A glutamate stood out at this site on sorting nexin-3 from Nosema: a charged side chain on a strand, in a neighbourhood rich in hydrophobic residues. The binder was a nanobody (VHH), and numbering here runs sequentially along each chain rather than following an antibody scheme.

Target sequence, possibly one domain of the protein: MNILLETSISKTFCKNNKYTLYEIVCITNLPTKKNCFFKVHKRYSDFYVLHGKIKMHLKNLPPFPKKKYFKMDYSTITERMIMFDGYLRYLCHMVISNNITDECKALITSFLNIDSISLDK

Starting nanobody: EVQLVESGGGLVQAGGSLRLSCAASGRTSSILVMGWFRQAPGKERTFVARISILFGYTYYADSVKGRFTISRDNAKNTVYLQMNSLKPEDTAIYYCAAAVALSDNNLKEYWGQGTQVTVSS

Predicted starting complex, target first:
């Protein structure tokens, strides 16, 4: 198998009636990760910070959901889950293909709790 | 343990089509990803296509995109590679591969024995 990095978001949790956690299920064979199958939990603001950094390096990113002042609407949570799933899947594809800088790869792998490494190895 | 058996290879004229099958048996519930690789004479084995069993996503090498389709039959633990518009450069031994999660969260790769595809001009 060549390099594998895949994610899926299909589940959310509400934390303290204040914000939503999105559960990211990850599969990878990257050598800097011991577990090939693991979960990471992130909230909207974590994605927002990642997006702000990534857009300095990449054009033509998938749609990113706008900030909202009313955050516990179930339709908003469902929309964001779908958008984050597609967004992160795109980024993972860019990591395993030679289409981004090493700095950008490090931002994405760090977001997924994976230590950075050169993929040309 | 997982066993993979490929079938459907053969001789075909350029522009023709073939459908490869890969039947998985054994502990198939732990398969995360299945895919196809190919090896032309005197060359290294290269990625062709893969399907994420867990997530349902498909990925293709640029050289086959738009011509080859990977698919899955959930009922039979079988993946297929539909190869259309075949070219002489598609001549190779095609290998089925599976990535399986072990109990220690390590990933183990299983390989079939390969099936020959020969495309004549």
């Amino acid at each position: 198998m060549n390099i594998l990095l895949e994610t899926s978001i299909s589940k959310t949790f509400c934390k303290n009636n204040k914000y939503t956690l999105y559960e990211i299920v990850c599969i990878t064979n990257l050598p800097t990760k011991k577990n090939c199958f693991f979960k990471v939990h992130k909230r909207y603001s974590d994605f927002y910070v990642l997006h702000g950094k990534i857009k300095m390096h990449l054009k033509n990113l998938p749609p990113f959901p706008k900030k909202k002042y009313f955050k516990m609407d179930y339709s908003t949570i469902t929309e964001r889950m779908i958008m984050f799933d597609g967004y992160l899947r795109y980024l993972c594809h860019m990591v395993i293909s030679n289409n981004i800088t090493d700095e950008c790869k490090a931002l994405i792998t760090s977001f997924l709790n994976i230590d950075s490494i050169s993929l040309d190895k | 343990e997982v066993q993979l058996v490929e079938s459907g290879g053969g001789l075909v004229q350029a522009g023709g089509s073939l459908r490869l099958s890969c039947a998985a048996s054994g502990r198939t519930s732990s398969i995360l990803v299945m895919g196809w690789f190919r090896q032309a004479p005197g060359k290294e084995r290269t990625f062709v296509a893969r399907i994420s069993i867990l997530f349902g996503y498909t990925y293709y090498a640029d050289s086959v995109k738009g011509r080859f389709t990977i698919s899955r039959d959930n009922a039979k633990n079988t993946v297929y590679l539909q190869m259309n518009s075949l070219k002489p450069e598609d001549t190779a031994i095609y290998y089925c591969a599976a990535a399986v999660a072990l109990s220690d969260n390590n990933l183990k790769e299983y390989w079939g024995q390969g099936t020959q595809v020969t495309v004549s001009s």

All structures and binding outcomes were computer predictions, not measurements. Each round applied one or more swaps to the template, meaning the best design up to that point.

## Round 1: A99F

A99F in CDR3 made a far better predicted binder and became the template. The model had been unable to place the starting nanobody reliably, whereas F99 now rested against the target's N2 and L4. A phenyl ring plausibly covered surface that alanine could not reach, though there was no dependable earlier pose to compare.

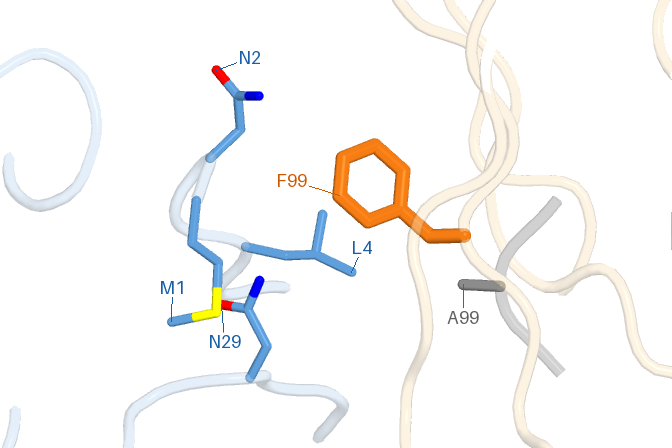
A99F beside target M1, N2, L4 and N29, with the old side chain gray, the new one orange and target residues blue. In every panel, a dashed line is a polar contact in that particular model; some don't hold up in repeat predictions, and the text doesn't count them.

## Round 2: A101M

The predicted effect of A101M, also in CDR3, was positive, and the swap was kept. Alanine had made no consistent contact, while methionine reached the target's C36 and F37, nonpolar partners suited to its long, flexible side chain. Nearby, the backbone hydrogen bond to target C36 passed from binder D104 to N105, which also settled against target N35.

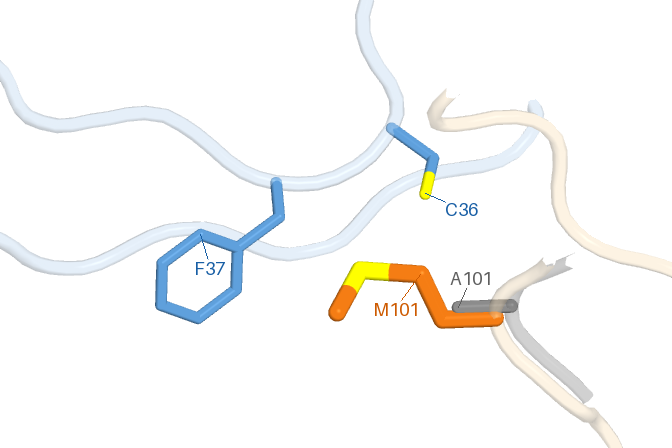
A101M with target C36 and F37.

## Round 3: V33L+K108Y

V33L+K108Y ranked far worse than the template and was dropped. In CDR1, leucine kept valine's contact with target L4 and extended to E6, while binder N105 lost target N35. Position 108 in CDR3 had no lasting contact as either lysine or tyrosine. Crowding near the target glutamate was a possible cause, but the two swaps were not separated.

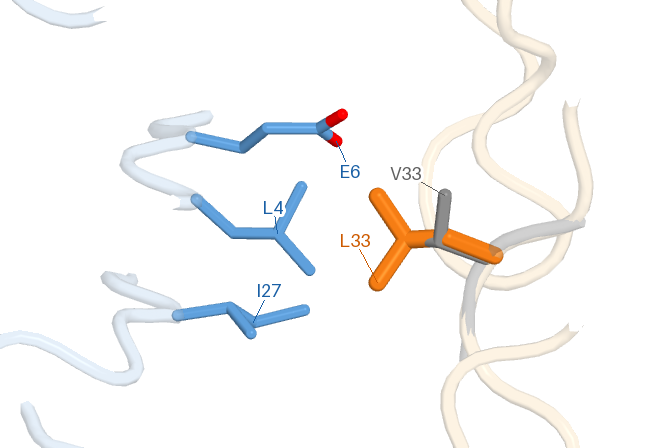
V33L with target L4, E6 and I27.

## Round 4: L54D

With L54D in CDR2, the nanobody was far less likely to bind, by the model, so the template stood. Leucine had leaned on the target's F37, and aspartate found no stable partner. A carboxylate is costly to strip of water, which probably made it a poor neighbour for that ring. Binder N105 also lost target N35, and the backbone bond to target C36 reverted to binder D104.

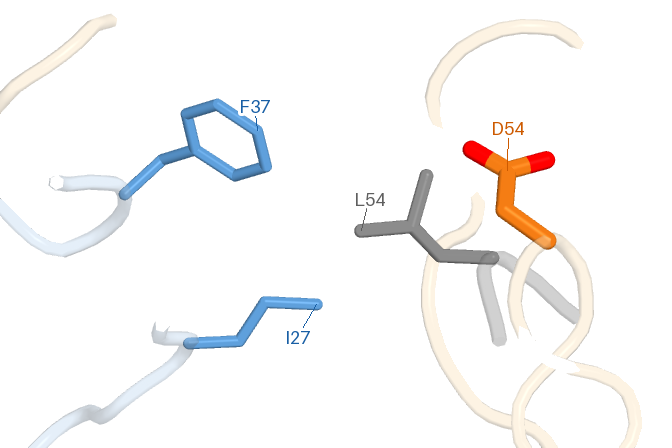
L54D with target I27 and F37.

## Round 5: Y59R

Y59R in CDR2 gave a far poorer predicted binder and was discarded. Tyrosine had lain against target E6 and H93. Arginine instead hydrogen-bonded to H93 and touched I96 on the target's helix, while binder W111 lost target N2. The new hydrogen bond apparently did not compensate for the broad packing of an aromatic ring.

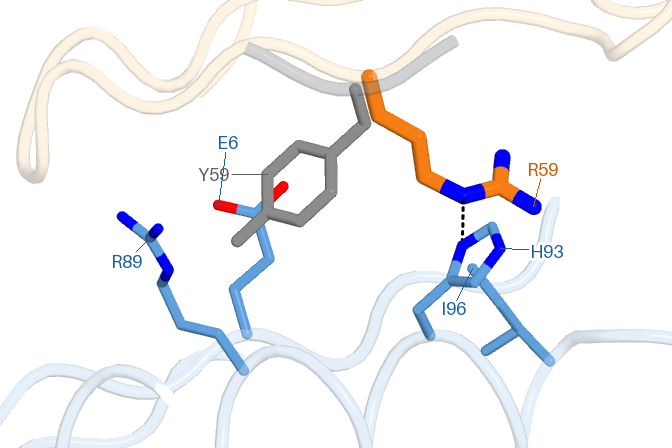
Y59R with target E6, R89, H93 and I96.

## Round 6: L54I+D104E

L54I+D104E ranked better, and both swaps joined A99F+A101M in the template. Isoleucine preserved the contact with target F37 and added I27, so its different branching seemed to suit this hydrophobic patch. In CDR3, E104 took over the backbone hydrogen bond to target C36 from binder N105, which also let go of target N35. That bond did not involve the glutamate's charge, and neither swap could be credited alone.

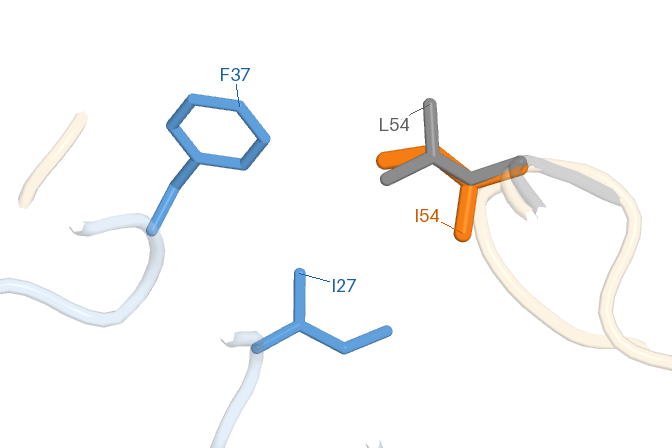
L54I with target I27 and F37.

## Round 7: F99T+E109Q

The CDR3 pair F99T+E109Q had a negative predicted effect and was not kept. Threonine only grazed target L4, where phenylalanine had covered N2 and L4. Glutamine retained a hydrogen bond to target N2 but lost glutamate's bond to that residue's backbone and its packing against M1 and N2. Binder M101 also left target C36, and binder W111 left target N2. Either swap may have loosened the modelled hold on the target's N-terminus.

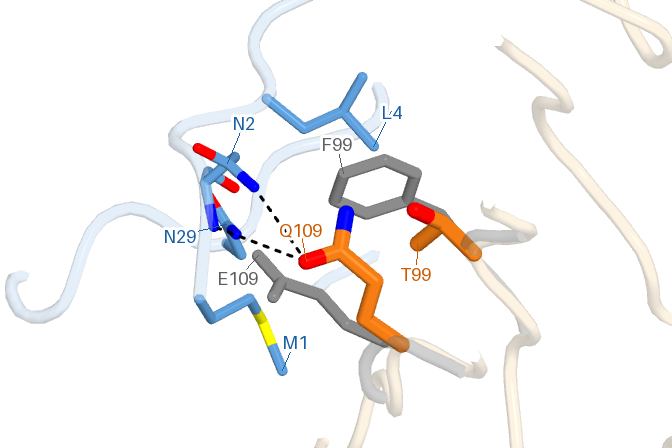
F99T+E109Q with target M1, N2, L4 and N29.

## Round 8: F55Q

F55Q in CDR2 ranked far worse, leaving the template unchanged. Phenylalanine had stretched across the target's strands, meeting E6, T7, S8, V25 and I27, and glutamine kept only S8. Binder I54 lost target F37, binder Y57 its hydrogen bond to target S8, and binder E109 its contact with target M1. A polar amide was presumably a poor cover for the valine and isoleucine under the ring.

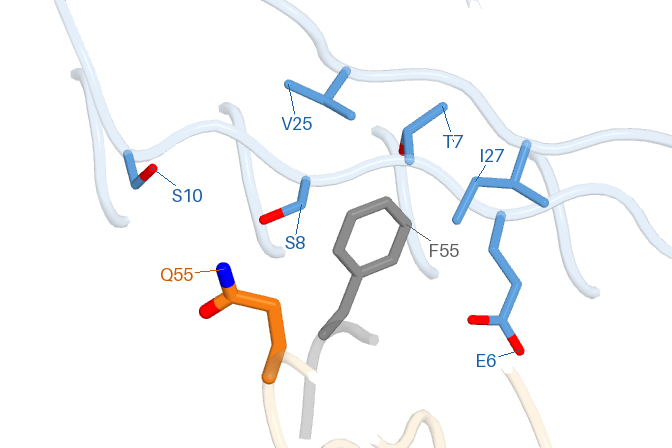
F55Q with target E6, T7, S8, S10, V25 and I27.

## Round 9: N105W

N105W in CDR3 left predicted binding about the same, and the template kept asparagine. Tryptophan maintained the contact with target K34 and added both packing and a hydrogen bond with N35. The extra contacts on this polar target loop brought no clear gain, for reasons the structure did not reveal.

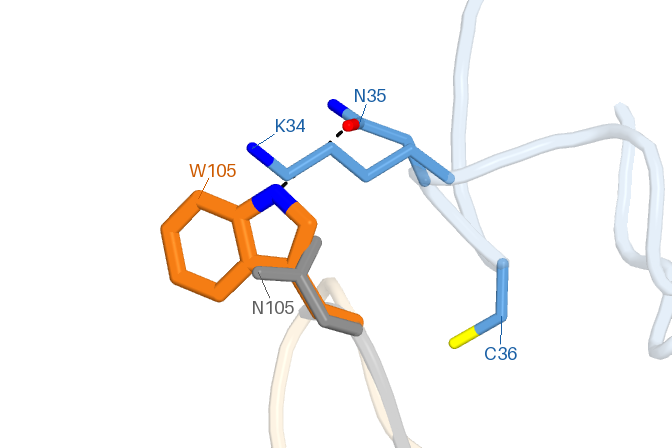
N105W with target K34, N35 and C36.

## Round 10: L32M

L32M in CDR1 ranked about level with the template and was not adopted. Both side chains sat against target I27, suggesting that either medium-sized hydrophobic residue could serve. Binder Y59 lost its contact with target R89 at no evident overall cost.

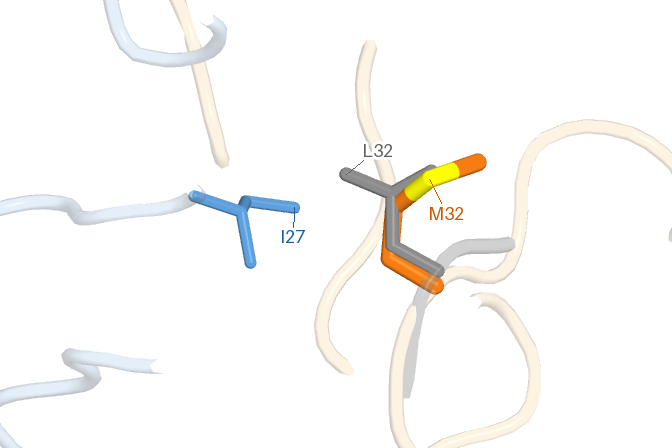
L32M with target I27.

## Round 11: Y59S+L107V

By the model, Y59S+L107V was less likely to bind, so neither swap was retained. Serine merely brushed target H93, whereas tyrosine had spanned E6, R89 and H93. In CDR3, valine kept leucine's partners, target N29 and C36. Binder M101, E109 and W111 lost packing with target F37, M1 and N2, respectively. Removing the ring looked the likelier cause, in line with Y59R, though valine may have contributed.

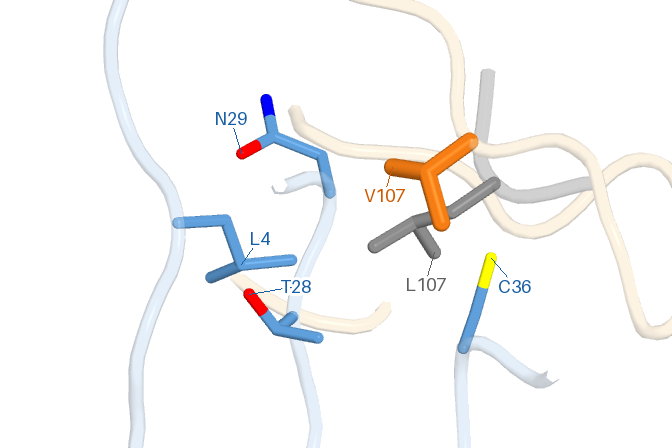
L107V with target L4, T28, N29 and C36.

## Round 12: V33Y+S52R

V33Y+S52R was a far poorer predicted binder and was set aside. In the template, V33 touched target L4 and S52 of CDR2 hydrogen-bonded to target E6. The variant could not be positioned with confidence, so its contacts were unknown. Arginine near a glutamate might look attractive, but enlarging both of these small residues may have left too little room.

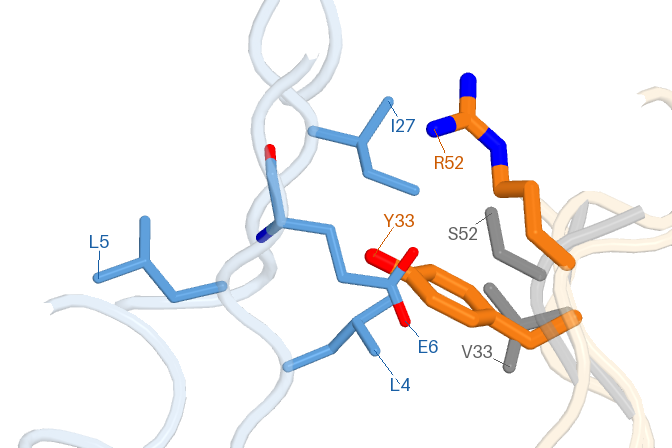
V33Y+S52R laid onto the template's pose, with target L4, L5, E6 and I27.

## Round 13: V33F

On its own, V33F had a strongly negative predicted effect, and valine stayed. The ring reached target E6 and I27 as well as L4, and binder Y59 gained a hydrogen bond to target E6. However, binder I54 lost target F37 and binder E109 lost target M1. Extra bulk probably disturbed the surrounding fit, a reading consistent with the paired swaps that had put leucine or tyrosine here.

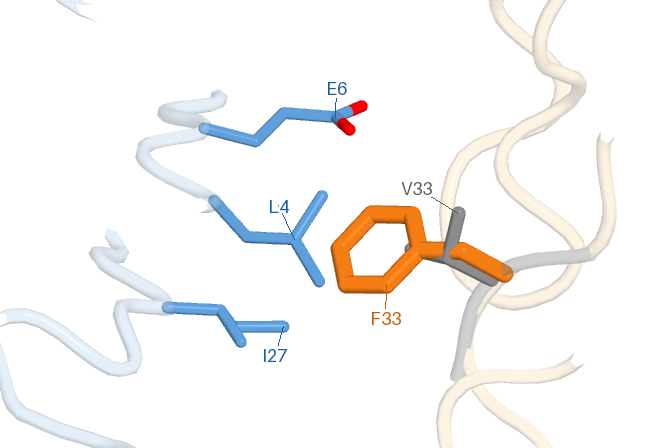
V33F with target L4, E6 and I27.

## Round 14: L107S

L107S ranked worse and was not carried forward. Serine held on to target C36 but lost N29, and farther away binder F47 and Y59 lost their packing on the target's helix. New contacts appeared between the binder's own F37 and target M1, binder F99 and target N29, and binder N105 and target N35. These shifts suggested that leucine's bulk had helped seat the nanobody.

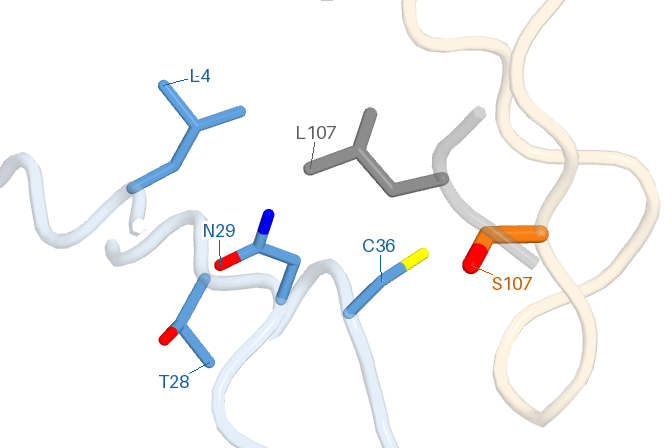
L107S with target L4, T28, N29 and C36.

## Round 15: F55Y+F99T

The model made F55Y+F99T far less likely to bind, and the template remained. Tyrosine stayed on target E6, T7 and S8 but left V25 and I27, while threonine again scarcely reached L4. Binder I54 lost target I27 and F37, and binder F47 lost target H93, although binder E104 gained a backbone hydrogen bond with target F37. The added hydroxyl may have been unwelcome on the nonpolar patch, but its effect was mixed with that of F99T.

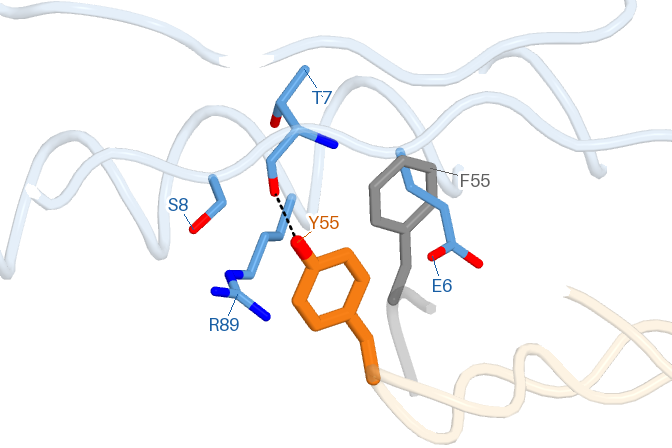
F55Y with target E6, T7, S8 and R89, the old binder laid onto the new pose.

## Round 16: F55L

F55L produced a poorer predicted binder, so phenylalanine was retained. Leucine met the same target residues, E6, T7, S8, V25 and I27, yet binder F47, Y59 and M101 lost target H93, R89 and F37, respectively. Staying hydrophobic probably made the setback milder than with glutamine, though leucine lacked the ring's broad, flat face.

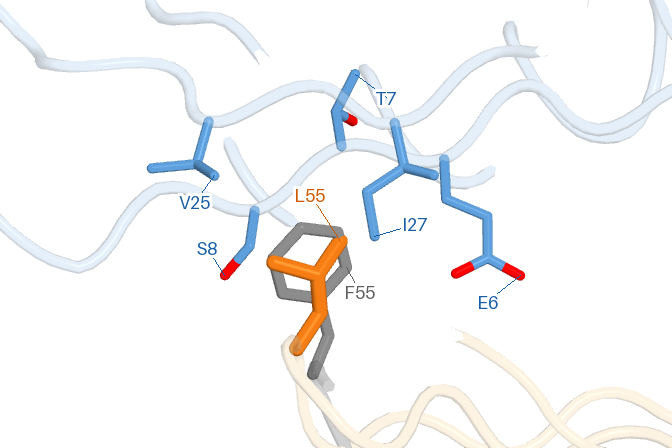
F55L with target E6, T7, S8, V25 and I27.

## Round 17: F55S

For F55S, the predicted effect was strongly negative, and the swap was rejected. Of phenylalanine's wide footprint, only a faint touch on target S8 survived. As with glutamine, binder I54 lost target F37 and binder Y57 lost its hydrogen bond to target S8, suggesting that a large nonpolar residue at 55 also supported its CDR2 neighbours.

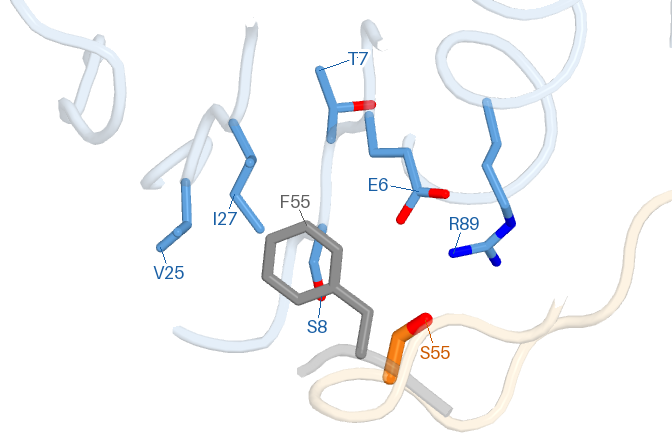
F55S with target E6, T7, S8, V25, I27 and R89.

## The resulting design

The best design carried L54I+A99F+A101M+D104E. It was a far better predicted binder than the start and had a confidently modelled interface.

Final sequence: EVQLVESGGGLVQAGGSLRLSCAASGRTSSILVMGWFRQAPGKERTFVARISIIFGYTYYADSVKGRFTISRDNAKNTVYLQMNSLKPEDTAIYYCAAFVMLSENNLKEYWGQGTQVTVSS

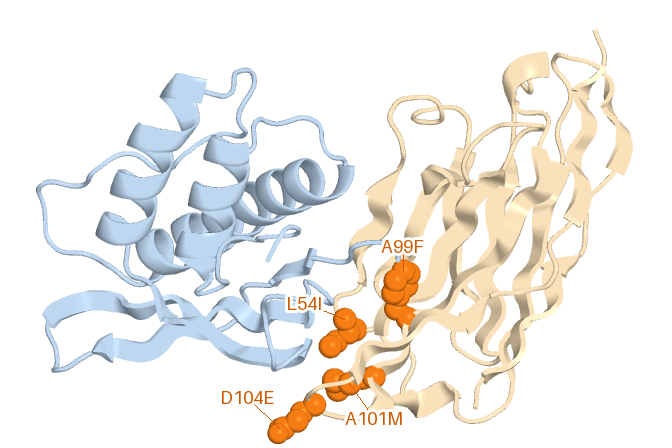
The whole final complex, with the target pale blue, the binder pale orange and the side chains that differ from the start as orange spheres.

## What the predictions favored

On the target's strands, the predictions favored hydrophobic cover from the binder: phenylalanine at 55 over V25 and I27, isoleucine at 54 and methionine at 101 against target F37, and leucine or methionine at 32 against I27. Around target E6, the best design kept a compact V33, a hydrogen bond from S52 and a salt bridge from R50, although R50 was never varied.

At the target's N-terminus, the preferred arrangement was an aromatic binder residue at 99, accompanied by E109 and framework F37 and W111. The target's helix was met by binder Y59 and the untested F47 and Y57. Near target C36, binder L107 supplied nonpolar bulk and E104 a backbone hydrogen bond, while enlarging binder N105 to tryptophan offered no clear benefit.

The predictions argued against extra bulk at binder position 33, aspartate at 54, polar or smaller residues at 55, serine at 107, and giving up the rings at 59 or 99. Added contacts at one position were a poor guide on their own, since they could come with lost packing elsewhere.